User: The site's most distinctive residue is its lone tyrosine, on a helix near the end of the target, a HEPN domain-containing protein from Thermoproteaceae. The binder is a 78-residue minibinder.

Target: MHIKWLERHTRHFQQALAAFETGDEAAACYNAYVSIEALIKGALGFDPYGEVHNVKRLPALVREAFRGQPPRDVEKCAYCLERQAFSGDGATCIKCAELISEAIYQLLGRG

Starting binder: EKSEEEQKRFAKRVLRSLRSAFLTALEKNPNISVEAFIQLHSPILKAARIARKPEPTDEDFTEFMALREKIRELMASL

Computed backbone of the complex, before any changes:
């Protein structure tokens, strides 16, 4: 995985938490989504400087990372983040992002 | 007077500092392994979860402070 994806993931996760602390629910959800998108693209080996195509939705990326068999709670959280990216409940978005992150970290740690 | 709200504000302040230090550490260590990154970020996520609890227990605060020290040790070893 290219370290730039991990940097983007961490930066946007920090921004999501900061937005939530100030009551900006939409910014919290948007940054949570972008944070998880970066992590999964990194796990899938995407080029961080490559051409950007808005082709795959987050649940599809999650399925790809888990070879078509994501844990149900992880998949549900991906749909939740997608649905709430611009106007959702910040606490829920952050909780979903944490759950997906932990699952991806375990996947990456298996080597 | 120490209130539950003041404890929550303290924990969030500490967490922001830890995340900022972690981002700086990533910039200074571009060759950090994925395993090392996970060992650092996983406890940060756990600490963040505790900091967001609406009614944290004394055990939660003890765990938060333990996580803070673990994160500091791991970053110092980079």

How should I read the results?

Reply: Every structure and every change in binding here is computed, with nothing measured. Each candidate adds mutations to the template, the best binder so far, and is compared with it. The starting binder has no reliable placement on the target.

User: What does R19K+F22H+I38F+L45W do?

Reply: The original residues, on the binder's first two helices, have no dependable contacts. The set is predicted to impair binding. The candidate also lacks a reliable placement, so contacts cannot explain why.

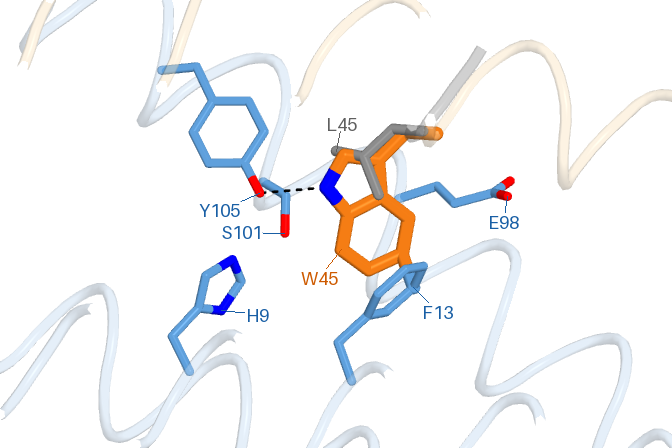
L45W is shown near target H9, F13, E98, S101 and Y105, with the old side chain gray, the new one orange and target residues blue. Dashes in these pictures mark polar contacts in a single prediction; the text counts only contacts that most of the models share.

User: And R49K alone?

Reply: R49, on helix 2, has no established partner. The modelled interaction gets stronger, and this becomes the template. The binder now settles in place, with K49 lying against target E98 and forming a salt bridge to E102. A positive charge suits that acidic pair, though why lysine beats arginine is unclear.

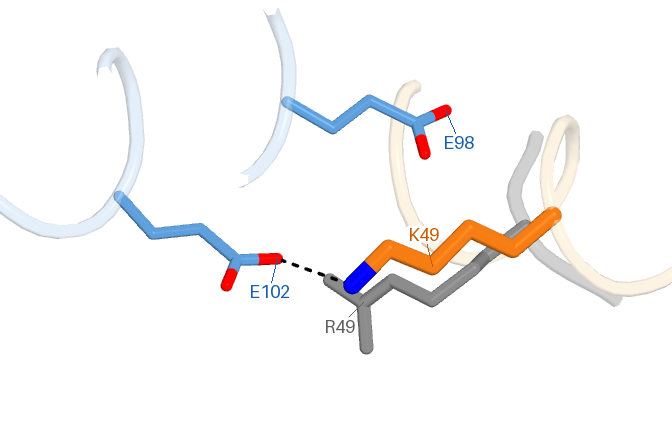
R49K is shown with target E98 and E102.

User: What about K12Y+I38V+K49Y+R52E?

Reply: Binder K12 grazes target E21, I38 rests on target Y105 and L108, K49 pairs with target E102, and R52 meets target F20 and pairs with E98. The candidate is far less likely to bind, by the model, and loses its defined position. Removing both salt bridges is a plausible cause, but no mutation is isolated.

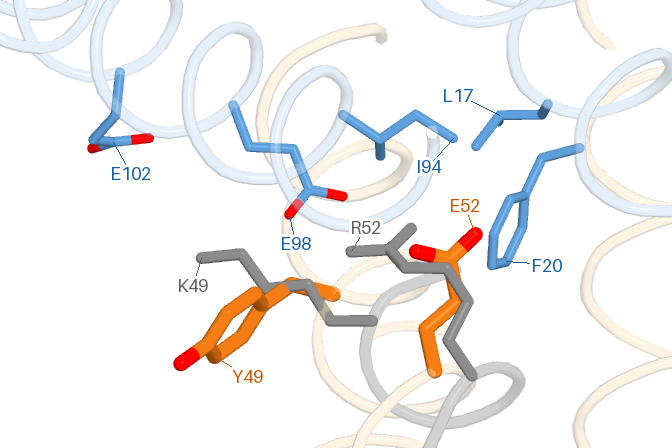
R52E and K49Y are shown with target L17, F20, I94, E98 and E102.

User: How does K8R+L26M+E35P+H41L fare?

Reply: Binder K8 and E35 have no lasting contacts. L26 touches target T10, while H41 meets target H9 and hydrogen-bonds to Y105. This set outperforms in silico and is carried forward. M26 reaches target I3, L6 and E7, L41 lies against target Y105, and R8 and P35 remain unengaged. More nonpolar contact may outweigh the lost hydrogen bond, though the credit belongs to the group.

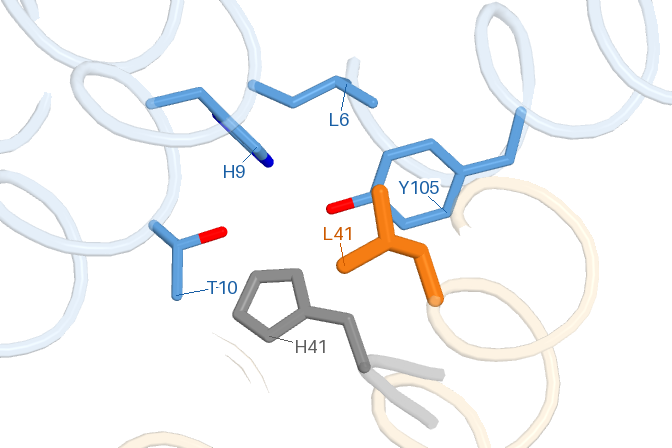
H41L is shown with target L6, H9, T10 and Y105.

User: What happens with L15F?

Reply: L15, on helix 1, has no consistent target partner. The mutation is predicted to impair binding severely. The binder no longer docks reliably, perhaps because the larger ring does not fit this template's arrangement.

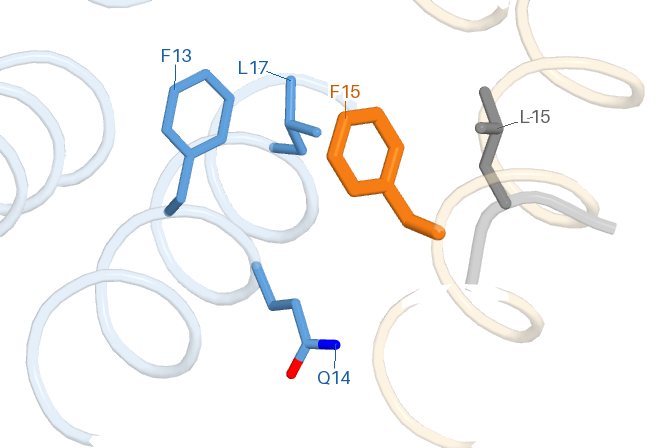
L15F is shown with target F13, Q14 and L17.

User: And F22L?

Reply: F22, also on helix 1, leans on target T10. The candidate is superior by the score and becomes the template. L22 makes no lasting contact, but binder F37 gains one with target L6. The smaller side chain may let helix 2 sit better.

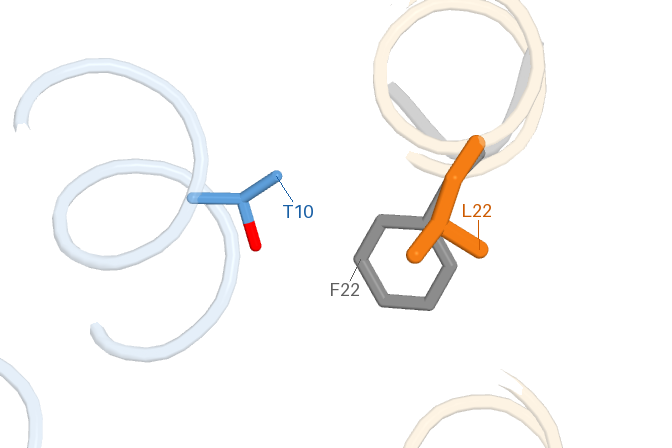
F22L is shown with target T10.

User: What comes of L23F+F37Y+I38L?

Reply: L23 touches target E7, T10 and R11, F37 touches target I3 and L6, and I38 touches target L6, Y105 and L108. The modelled interaction gets much weaker. No reliable placement remains, which suggests this patch is sensitive to side-chain shape, without showing which mutation matters.

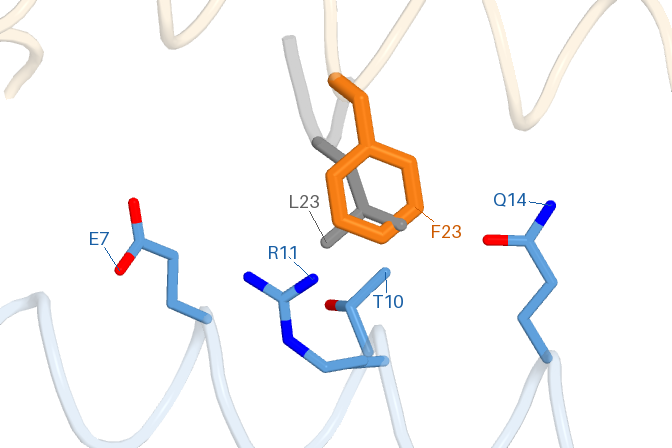
L23F is shown with target E7, T10, R11 and Q14.

User: How about K12Y+L15F+F37L?

Reply: K12 brushes target E21, L15 has no steady partner, and F37 sits against target I3 and L6. The combination is predicted to improve binding and is kept. The binder shifts: Y12 covers target Q14, L17 and A18, F15 meets target T10, F13, Q14 and L17, and L37 keeps the old contacts. Binder R8 also reaches target F20 and E21. Since L15F alone fares badly on an earlier template, its ring probably needs the surrounding changes to fit.

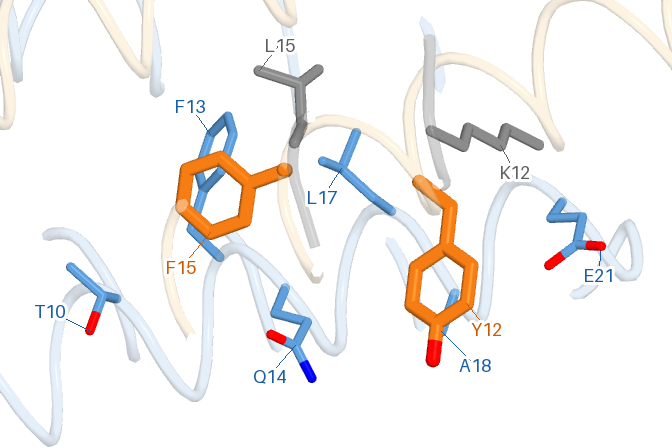
K12Y and L15F are shown with target T10, F13, Q14, L17, A18 and E21, with the old binder laid onto the new pose.

User: What does S42T+L45Q+E55K do?

Reply: S42 skims target Y105, L45 nestles against target F13, E98 and Y105, and E55 is in a loop without steady contacts. The candidate underperforms in silico. T42 and K55 change little, while Q45 hydrogen-bonds to target S101 and the E98 backbone but leaves F13. Binder R8 also loses target F20 and E21. The new bonds may not repay these losses.

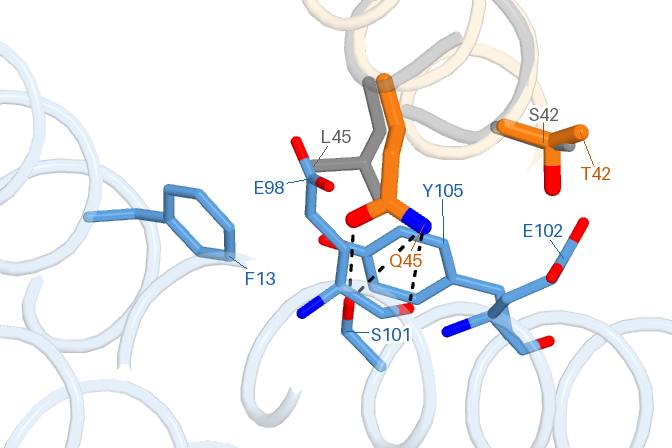
L45Q and S42T are shown with target F13, E98, S101, E102 and Y105.

User: And R9Y+R19E+S42V+K49E?

Reply: R9 forms a salt bridge with target E21. R19 forms one with target E7 and also contacts T10, R11 and Q14. S42 skims target Y105, and K49 pairs with target E102. The result is far inferior by the score. V42 rests on target Y105, but Y9 disengages, E19 keeps only target Q14, and E49 faces the like charges of target E98 and E102. Losing three salt bridges while adding repulsion probably explains it.

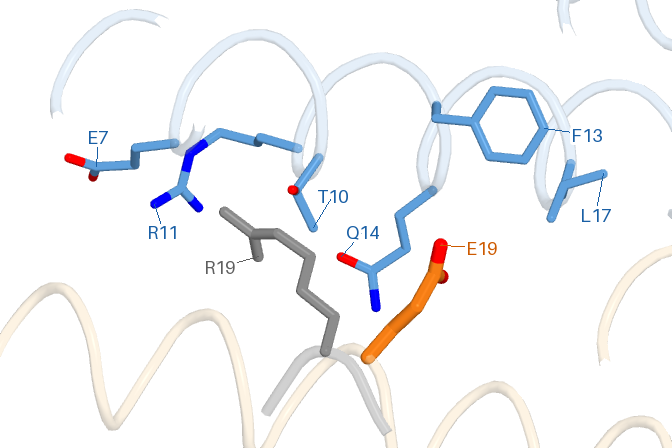
R19E is shown with target E7, T10, R11, F13, Q14 and L17.

User: What about F15K+V34I+L41I?

Reply: F15 spans target T10, F13, Q14 and L17, V34 touches target M1, and L41 meets target L6, T10 and Y105. This candidate is much less likely to bind, by the model. Its position becomes uncertain. Putting a charge against a largely nonpolar patch could be responsible, as could either isoleucine.

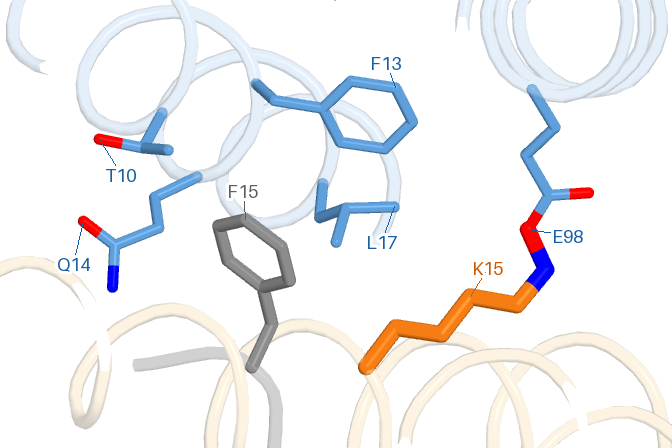
F15K is shown with target T10, F13, Q14, L17 and E98.

User: What does K49E do by itself?

Reply: K49 lies along target E98 and pairs with E102. The modelled interaction weakens sharply. E49 loses the salt bridge and sits near the like charge of target E98, the binder shifts, and its R8 lets go of target F20 and E21. This single mutation supports a preference for positive charge at 49.

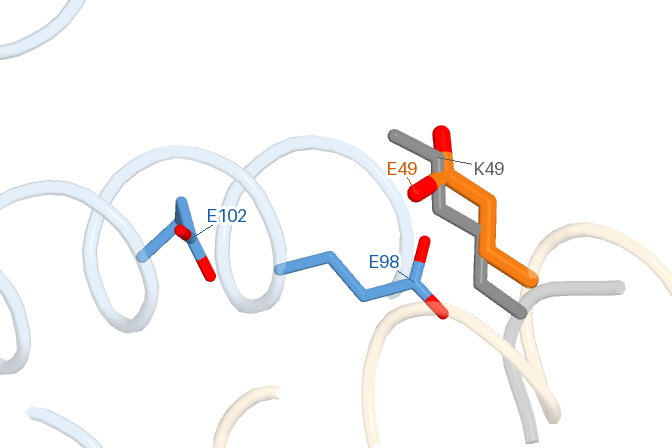
K49E is shown with target E98 and E102.

User: And S20N?

Reply: Binder S20, on helix 1, has no lasting contact in this template. Predicted binding is essentially unchanged, so the template stays. N20 is equally unengaged, which probably makes this polar swap neutral.

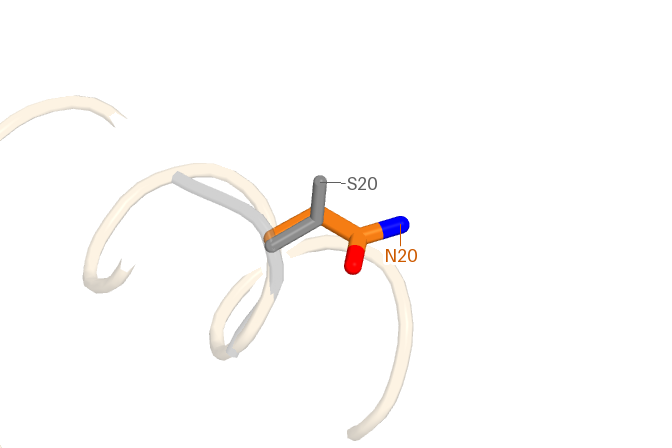
S20N is shown, with no target residue close enough to draw.

User: How does L74R fare?

Reply: L74 sits on helix 3, without a target partner. The candidate outperforms in silico and becomes the template. R74 has no steady partner either, so the contacts do not explain the gain.

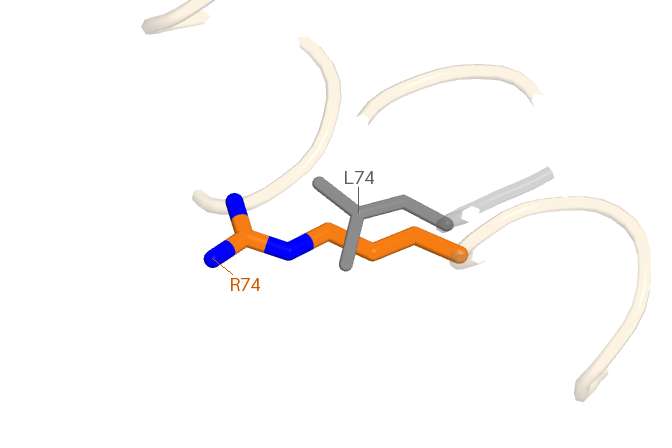
L74R is shown, with no target residue near enough to appear.

User: What about L45Q alone?

Reply: L45 rests against target F13, E98 and Y105. The mutation is predicted to impair binding greatly. Q45 again bonds to target S101 and the E98 backbone while leaving F13. The binder shifts, and its R8 loses target F20 and E21. Leucine's nonpolar fit between the two aromatic rings appears more valuable than those hydrogen bonds.

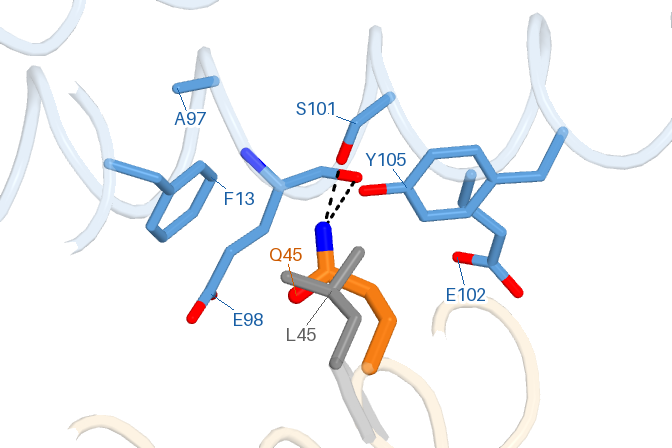
L45Q is shown with target F13, A97, E98, S101, E102 and Y105.

User: And S20N+V34I+L45Q?

Reply: Binder S20 is unengaged, V34 touches target M1, and L45 meets target F13, E98 and Y105. The set is far inferior by the score. N20 hydrogen-bonds to target Q14 and I34 adds target I3 and L6, but the binder shifts and Q45, despite its hydrogen bonds, leaves both target rings. L45Q is the likely cause, given its effect alone.

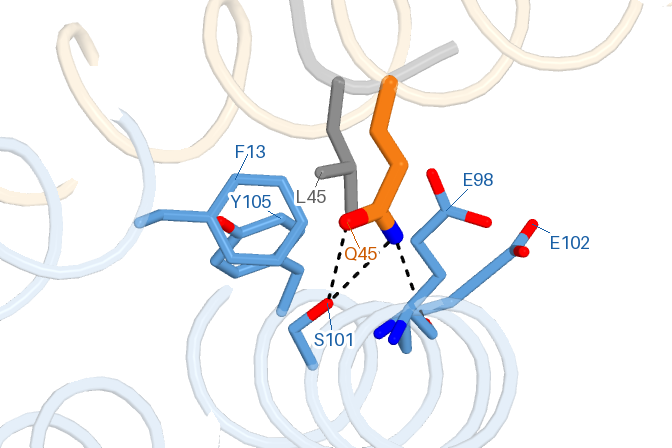
L45Q is shown with target F13, E98, S101, E102 and Y105.

User: Which design comes out best?

Reply: It is the template carrying K8R+K12Y+L15F+F22L+L26M+E35P+F37L+H41L+R49K+L74R. It is far more likely to bind than the start, by the model, and its interface is confidently predicted.

Final binder: EKSEEEQRRFAYRVFRSLRSALLTAMEKNPNISVPALIQLLSPILKAAKIARKPEPTDEDFTEFMALREKIRERMASL

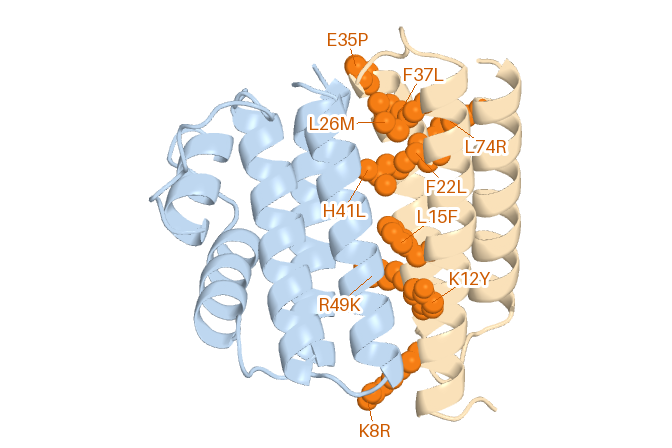
The final complex is shown with the target pale blue, the binder pale orange and side chains that differ from the start as orange spheres.

User: So what does this target want from a binder?

Reply: The predictions favor a nonpolar center with positive charges around it. Binder I38, L41 and L45 gather around target Y105, with L45 also reaching target F13. Binder M26, V34 and L37 cover the target's M1, I3 and L6 patch. Aromatic Y12 and F15 lie over target Q14 and L17, though F15 is favored only alongside other changes.

At the edges, binder K49 and R52 pair with target E102 and E98, binder R8 and R9 pair with target E25 and E21, and binder R19 hydrogen-bonds to target T10 and the E7 backbone.

The clearest things to avoid are a negative charge at binder position 49 and a polar glutamine at 45, even when it adds hydrogen bonds. Less certainly, since these come in groups, the predictions disfavor lysine at 15 and glutamate at 19 or 52.